A binder for this site has to solve a mixed chemical problem. The surface is largely β-strand, where backbone groups able to hydrogen bond lie among greasy, aromatic and acidic side chains, with loops and helix alongside. Covering the nonpolar parts must not leave polar groups buried without partners.

The target is a YolD-like family protein from a Clostridiaceae bacterium, possibly a single domain of it: MKLERLITKGVQQNIPIEIQILLWNMQNKLRKQQKEINYLQVYRLEAIQKHLQLIEHTAEQPFYQMSYYCVVENAVTEKVYIIETDYHTKLVETMLLASEY

The starting binder is an antibody Fv: VH: QVQLQESGPGLVKPSETLSLTCTVSGYSISSRYFWGWIRQPPGKGLEWIGSILYKEDTLYNPSLKTRVTISVDTSKNQFSLKLSSVTAADTAVYYCARRPFENPEEAFMFKIEFQIWGQGTMVTVSS VL: QSALTQPPSASGSPGQSVTISCTGTSSNSRGLYFISWYQQHPGKAPKLMIYEVTFRASGVPDRFSGSKSGNTASLTVSGLQAEDEADYYCSSFVRSFEYVFGGGTKLTVL

The predicted pose of the binder on its target:
């Protein structure tokens, strides 16, 4: 099954590319650690300082929790989802702001 | 191996400025970094003073914020603590410490804990 | 956030288990996800034992374990040995700008 990854306009405009890459890498870690994952993955982004980013990744069923502090160029405070949609011939993960859900 | 060593005067007079340097070996601080200062008064618990990270962004303990400056000298591979207007309450062992890297592919992604510590240096504030 | 509260002392005999608590305020459950535990022998720098509530730092024996329930994180030392006699500090990074240590627990091995 083919995996495709998309971002919304809100993500493109509000989430720096460096942080988008970090979120995709955290999503990759999740898929390596769990055979089954929730369709909804929650990423809470908190700017502690301009260059200090907290990223808190959670999901409910199955439970997952992982957090990182990252040194970045521009930290942001946002709530971001990665949502899985199964189109039978492909699997699509879409990164979007929680406000766009 | 990354090693940290504190240096500076062991005795400081009241109202003066305490000044300490942490020398880092085995790792270059010319890129992204996260370094901290922690102190421990004799017979008392640990107190975080502050931290310095990439592009000299700083985090300070609010109780000390008005008196604390942390700086980095990348050319000497050192970072420093200055604590102004000291009193006897500032008598403590002072530690410098570093946070570990969590993932080599994402070298700037790390946990918040301090894994690598210096030996500590005692600073006494006394006339 | 708020101070982390630890009992000032704990004790146990060799081979027994001892649990040290670390209690934060009820207002920040996310703070407890970042609880770390440090061991400190007299005259030595602190050593990281547990991070993110449950994970052992490299080289730490599995008789050291961490957990949480509500606003309280716990460090459990099983199979107590003489070298476990030390001060133990919990710590957390509170969200706005602060790294906080608990007051410390002196563990005595009887």
């Amino acid at each position: 099954m083919k995996l495709e990854r998309l971002i919304t306009k809100g993500v493109q405009q509000n989430i720096p590319i460096e942080i988008q890459i970090l979120l995709w890498n955290m999503q990759n870690k999740l898929r390596k650690q769990q055979k089954e994952i929730n369709y909804l993955q929650v990423y809470r982004l908190e700017a502690i300082q301009k260059h200090l980013q907290l990223i808190e990744h959670t999901a409910e069923q199955p439970f997952y929790q992982m957090s990182y502090y990252c040194v970045v160029e521009n930290a942001v405070t946002e709530k971001v989802y990665i949502i899985e949609t199964d189109y039978h011939t492909k699997l699509v993960e879409t990164m979007l702001l929680a406000s766009e859900y | 191996q990354v090693q940290l060593q504190e240096s500076g005067p062991g005795l400081v007079k009241p109202s003066e400025t305490l000044s300490l340097t942490c020398t880092v070996s085995g790792y270059s601080i010319s890129s992204r970094y996260f370094w901290g200062w922690i102190r421990q008064p004799p017979g008392k618990g640990l107190e975080w003073i502050g931290s310095i990270l990439y592009k000299e962004d700083t985090l300070y303990n609010p109780s000390l914020k008005t008196r604390v400056t942390i700086s980095v000298d990348t050319s000497k591979n050192q970072f420093s603590l200055k604590l102004s207007s000291v009193t006897a309450a500032d008598t403590a062992v002072y530690y410098c410490a570093r946070r570990p890297f969590e993932n080599p592919e994402e070298a700037f992604m790390f946990k918040i804990e301090f894994q690598i510590w210096g030996q500590g240096t005692m600073v006494t504030v006394s006339s | 956030q708020s101070a982390l509260t630890q009992p000032p002392s704990a004790s146990g005999s060799p081979g027994q288990s001892v649990t040290i608590s670390c209690t934060g305020t009820s207002s920040n459950s996310r703070g407890l996800y970042f609880i770390s535990w440090y061991q400190q022998h007299p005259g030595k720098a602190p050593k990281l034992m547990i991070y993110e509530v449950t994970f052992r730092a490299s080289g730490v024996p599995d008789r050291f374990s961490g957990s949480k329930s509500g606003n309280t994180a716990s460090l459990t030392v099983s199979g107590l040995q003489a070298e476990d006699e030390a001060d133990y500090y919990c710590s957390s990074f509170v969200r706005s700008f602060e790294y906080v240590f608990g007051g410390g627990t002196k563990l005595t091995v009887l």

Every structure here is computed, and each effect reflects how a model rates the predicted interface, not a measurement. Numbering is sequential along each chain. Binder residues carry VH or VL; all others belong to the target. Each variant is compared with the reference, the best design so far.

## Variant 1: VH 34

VH F34Y, in CDR-H1, is predicted to impair binding. The phenylalanine rests against Leu52, while the tyrosine variant cannot be placed reliably. A hydroxyl may be unwelcome beside leucine, but the contacts cannot confirm this.

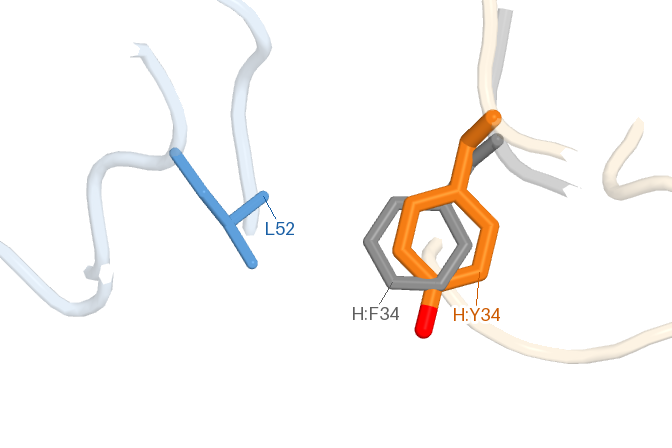
VH F34Y beside Leu52, with the old side chain gray, the new one orange and target residues blue. These views use one predicted model apiece and draw its polar contacts as dashes; a bond that most other predictions lack is treated as absent in the text.

## Variant 2: VH 34, 57 and 110

VH F34I, D57H and F110P together give a poorer predicted binder. Its pose is uncertain. In the reference, VH Phe34 meets Leu52, VH Asp57 in CDR-H2 hydrogen bonds to Gln49 and the Lys50–His51 backbone, and VH Phe110 in CDR-H3 pairs its backbone with Tyr69. Proline lacks an amide hydrogen and could disrupt that pairing, though any of the mutations may contribute.

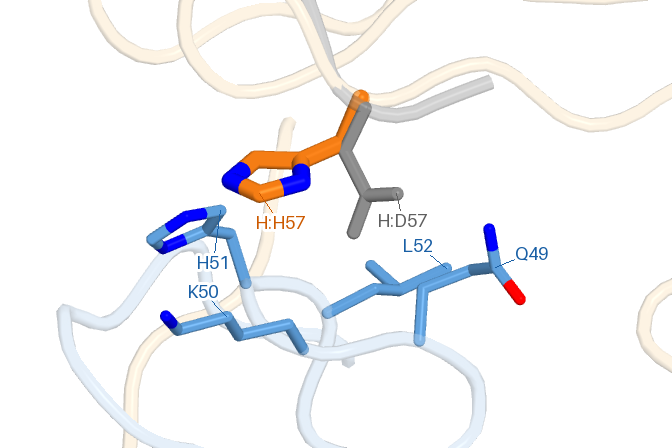
VH D57H, laid onto the reference pose, with Gln49, Lys50, His51 and Leu52.

## Variant 3: VH 108

VH F108Y, in CDR-H3, leaves predicted binding about the same. Both residues make a backbone hydrogen bond with Val71. Tyrosine also reaches Glu18, and VH Glu106 gains a salt bridge to Lys29, without evident benefit.

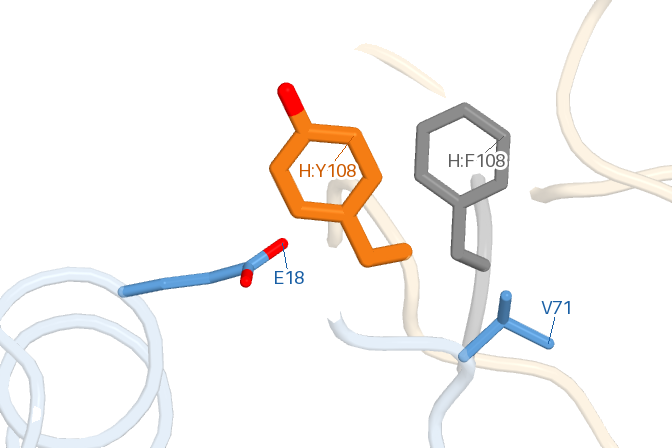
VH F108Y with Glu18 and Val71.

## Variant 4: VH 109

With VH M109V, also in CDR-H3, the prediction hardly moves. Methionine spans Leu22, Met26, Tyr68 and Cys70; the shorter valine keeps only Tyr68, and VH Phe110 loses its packing against Tyr69. The longer reach appears dispensable.

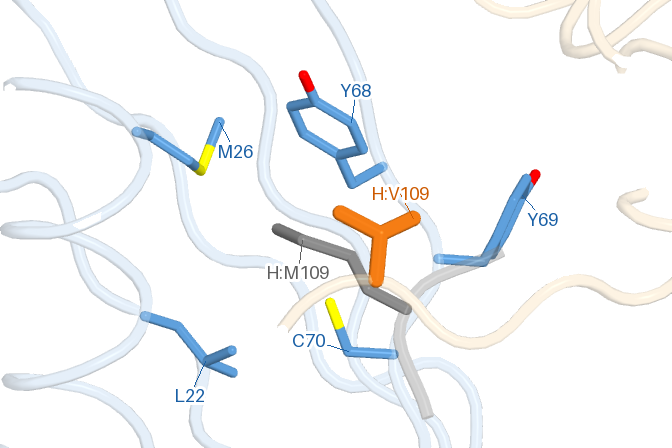
VH M109V with Leu22, Met26 and Tyr68 to Cys70.

## Variant 5: VH 111

VH K111V is neutral for predicted binding. This CDR-H3 lysine hydrogen bonds to the Ser67 backbone and lies against Tyr68, whereas valine only grazes Tyr69. VL Phe34 picks up Tyr68, perhaps compensating. The starting design remains the reference.

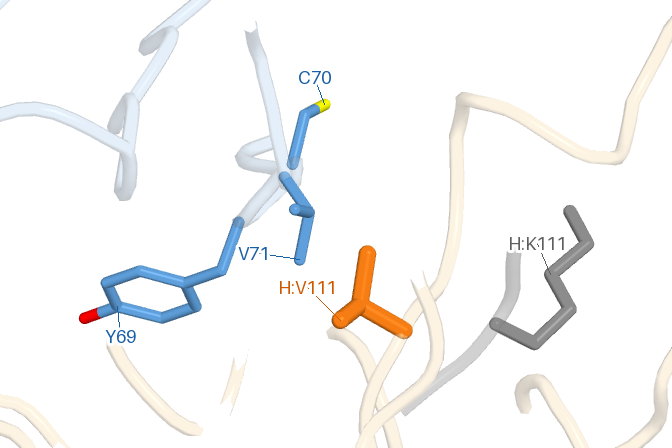
VH K111V with Tyr69, Cys70 and Val71, the old binder laid onto the new pose.

## Variant 6: VH 32, 59 and 110, VL 30

VH R32V, L59F and F110V, combined with VL R30F, are predicted to improve binding. In CDR-L1, VL Arg30 pairs with Glu56 but sits near the like charge of Arg44; phenylalanine instead covers Leu54 and Tyr69. VH Phe59 in CDR-H2 adds Leu52 to the leucine's Gln49 contact. VH Val110, well suited to strand geometry, keeps the backbone bond to Tyr69, and VL Arg95 gains one.

VH Val32 in CDR-H1 gives up the arginine's salt bridges to Glu18 and Glu73 and its hold on Val71. Added nonpolar cover and relief of repulsion plausibly outweigh this, although no mutation is isolated. This variant becomes the reference.

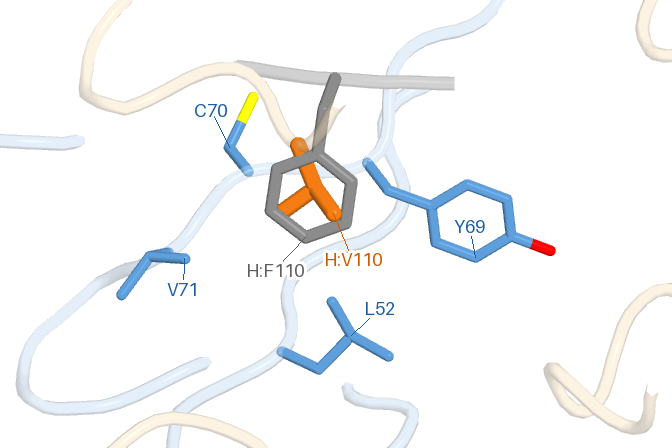
VH F110V with Leu52, Tyr69, Cys70 and Val71.

## Variant 7: VH 53 and 108, VL 93 and 97

VH L53I and F108L with VL F93H and F97L bring no clear predicted change. The pose shifts, and VH Ile53 in CDR-H2 loosens the leucine's contact with Leu52. Yet VH Leu108 keeps the Val71 backbone bond, and in CDR-L3 both new residues still meet Tyr69, with VL Leu97 retaining Leu52. Preserving these contacts may matter more than keeping phenylalanines.

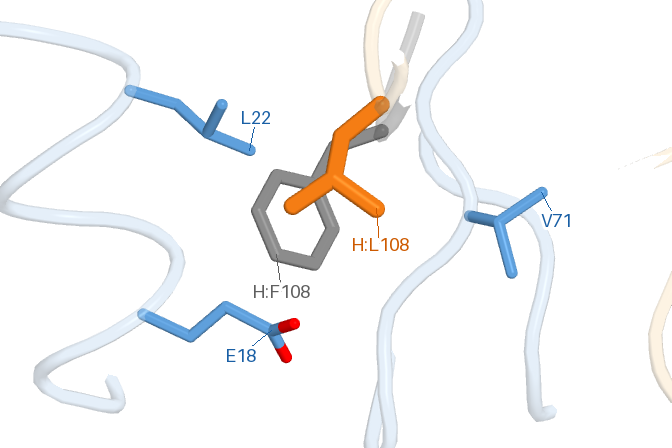
VH F108L with Glu18, Leu22 and Val71.

## Variant 8: VH 57, VL 30 and 95

VH D57N, VL F30A and VL R95V produce a large predicted loss. No dependable pose emerges. The mutations remove the acid beside His51, the ring over Leu54 and Tyr69, and the CDR-L3 arginine that bridges to Glu46 and Glu56. Their separate costs are unknown.

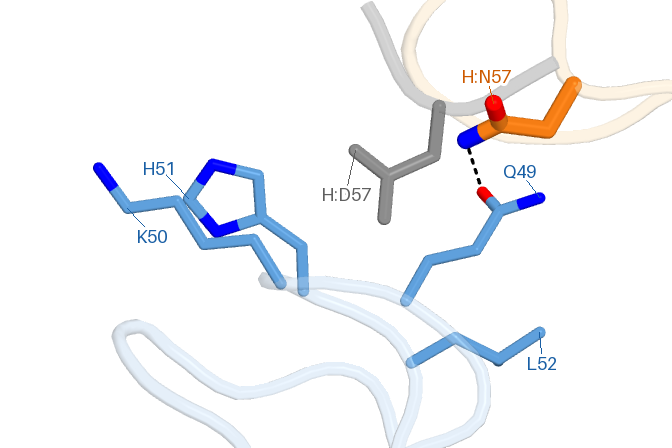
VH D57N with Gln49, Lys50, His51 and Leu52.

## Variant 9: VL 33

VL Y33Q, in CDR-L1, makes little difference to predicted binding. Tyrosine only brushes Gln65, while glutamine hydrogen bonds to the Ser67 backbone. That bond brings no clear advantage here, and the mutation is not kept.

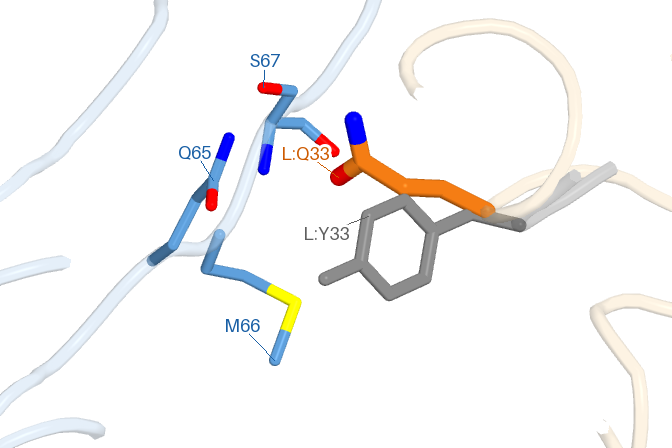
VL Y33Q with Gln65, Met66 and Ser67.

## Variant 10: VL 34

Next door, VL F34R is about level with the reference in predicted binding. Arginine turns a faint contact with Ser67 into a hydrogen bond to its backbone. The cost of taking a charged group out of water may offset that bond.

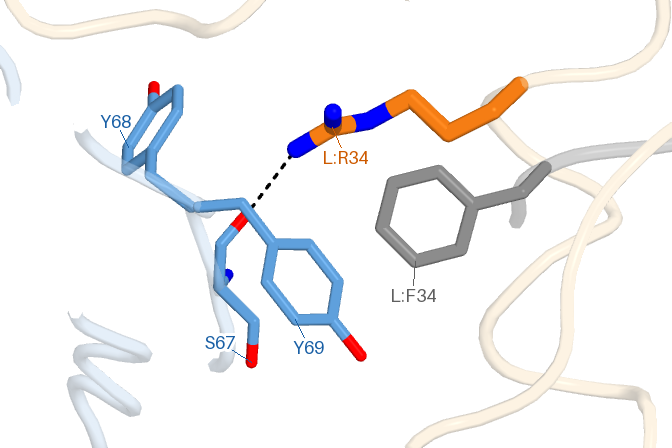
VL F34R with Ser67, Tyr68 and Tyr69.

## Variant 11: VH 57 and 104, VL 93

VH D57E, VH P104V and VL F93V yield a much better predicted binder. The aspartate in the reference bonds to the His51 backbone; the longer glutamate also reaches that of Lys50, fitting a loop where backbone amides can donate to a carboxylate. VL Val93 still meets Tyr69, and VH Ile112 and VL Phe34 now join it, perhaps because the smaller residue makes room.

VH position 104 in CDR-H3 has no lasting target contact either way, so any effect is presumably indirect. Credit belongs to the set, and all three mutations enter the new reference.

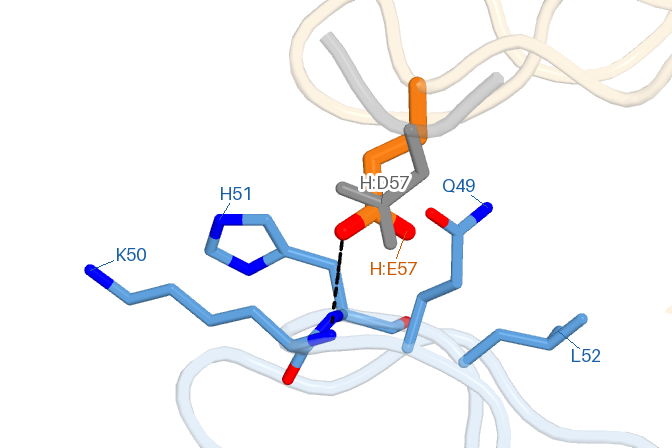
VH D57E with Gln49, Lys50, His51 and Leu52.

## Variant 12: VH 54, 59, 108 and 109

VH Y54Q, F59N, F108H and M109W add up to a predicted loss. In CDR-H3, histidine gains a hydrogen bond to Glu18 and tryptophan extends to Leu22 and Met26. In CDR-H2, however, VH Gln54 loses the tyrosine's contacts with His51 and Glu73, and VH Asn59 lets go of Leu52 and scarcely reaches Gln49. The new contacts seem not to repay the loss of these aromatic rings.

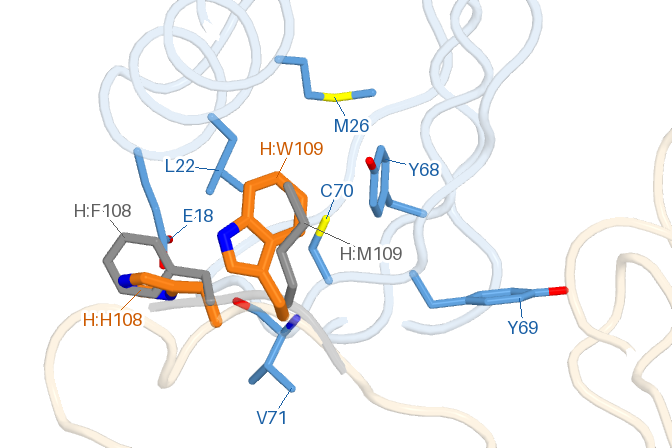
VH M109W and F108H with Glu18, Leu22, Met26 and Tyr68 to Val71.

## Variant 13: VH 53 and 54, VL 93 and 96

VH L53E and Y54T with VL V93A and S96D are predicted to impair binding severely. VH Glu53 puts a charge where leucine covered Leu52, VH Thr54 keeps only Val71, and neither new CDR-L3 residue holds the target. The pose shifts, and VH Lys55 loses His51 and its salt bridge to Glu73. A weakened grip by CDR-H2 is a plausible part of the explanation.

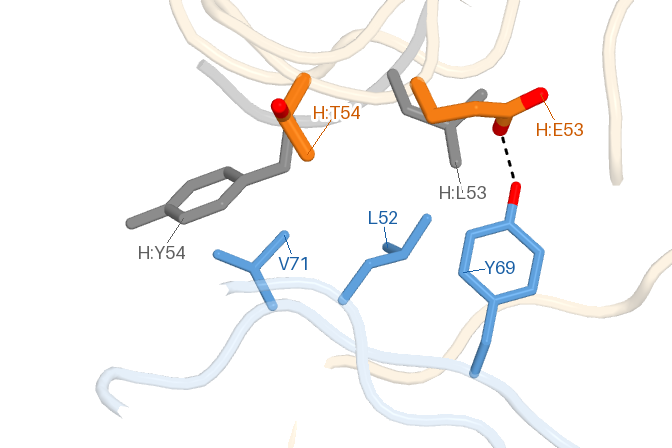
VH Y54T and L53E with Leu52, Tyr69 and Val71, the old binder laid onto the new pose.

## Variant 14: VL 33

VL Y33Q, now made on the reference from variant 11, gives a predicted gain. Glutamine trades the tyrosine's hydrogen bond to Gln65 for one to the Ser67 backbone, and also nestles against Met66 and Ser67. VL Phe30 gains Ser67 too. This closer fit, absent in variant 9, may explain why the same mutation helps in one background and is neutral in another. The variant becomes the reference.

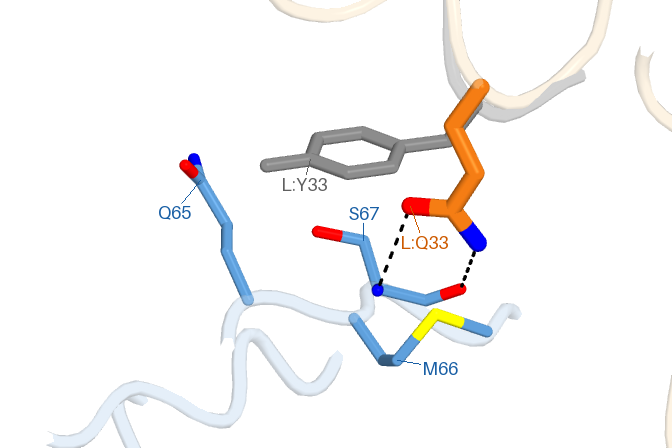
VL Y33Q with Gln65, Met66 and Ser67.

## Variant 15: VH 33 and 110, VL 95

VH Y33E, VH V110Y and VL R95M make a far poorer predicted binder. VL Met95 keeps Leu54 and the backbone bond to Tyr69 but cannot form salt bridges with Glu46 and Glu56. The bulkier VH Tyr110 shifts its packing from Tyr69 toward Val71, and VH Phe108 loses its backbone bond there. Either disruption could matter. VH position 33, in CDR-H1, holds the target neither before nor after.

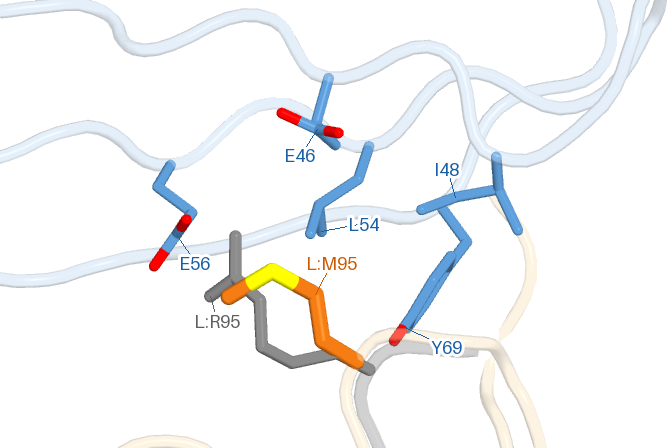
VL R95M with Glu46, Ile48, Leu54, Glu56 and Tyr69.

## Variant 16: VH 57 and 108, VL 96 and 97

For VH E57K and F108Y with VL S96D and F97I, the predicted loss is large. The model finds no trustworthy pose. Lysine cannot accept the backbone hydrogen bonds that glutamate receives at Lys50 and His51, making it a natural suspect, and VH F108Y alone was neutral earlier. The CDR-L3 mutations near Tyr69 may also contribute.

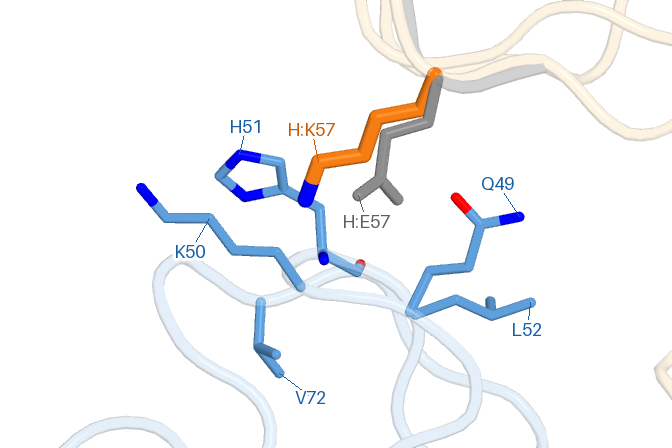
VH E57K, laid onto the reference pose, with Gln49 to Leu52 and Val72.

## What the site asks of a binder

Variant 14 is the best design overall, with a confidently modelled interface and much better predicted binding than the start. It carries VH R32V, D57E, L59F, P104V and F110V, and VL R30F, Y33Q and F93V.

Its sequence is: VH: QVQLQESGPGLVKPSETLSLTCTVSGYSISSVYFWGWIRQPPGKGLEWIGSILYKEETFYNPSLKTRVTISVDTSKNQFSLKLSSVTAADTAVYYCARRPFENVEEAFMVKIEFQIWGQGTMVTVSS VL: QSALTQPPSASGSPGQSVTISCTGTSSNSFGLQFISWYQQHPGKAPKLMIYEVTFRASGVPDRFSGSKSGNTASLTVSGLQAEDEADYYCSSVVRSFEYVFGGGTKLTVL

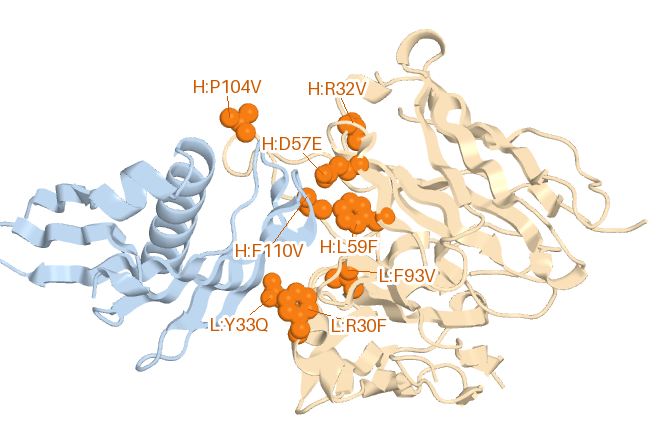
The final complex, target pale blue and binder pale orange, with side chains that differ from the start as orange spheres.

The predictions favor backbone pairing with Tyr69 and Val71 through VH 110 and 108, surrounded by nonpolar cover of Leu52, Leu54 and Tyr69. That cover comes from phenylalanines at VH 59 and VL 30, hydrophobic residues at VH 53 and VL 97, and compact valines at VH 110 and VL 93. Around it, they favor matched polar partners: glutamate at VH 57 for the Lys50–His51 backbone, tyrosine at VH 54 for His51 and Glu73, arginine at VL 95 for Glu46 and Glu56, and, in the final background, glutamine at VL 33 for the Ser67 backbone.

VH 108, 109 and 111 appear more tolerant, and extra contacts toward Glu18, Leu22 and Met26 show no clear benefit. The predictions argue against tyrosine at VH 34 and, on evidence from combined mutations only, against removing the acid at VH 57, the arginine at VL 95 or the CDR-H2 aromatic rings, or placing aspartate at VL 96.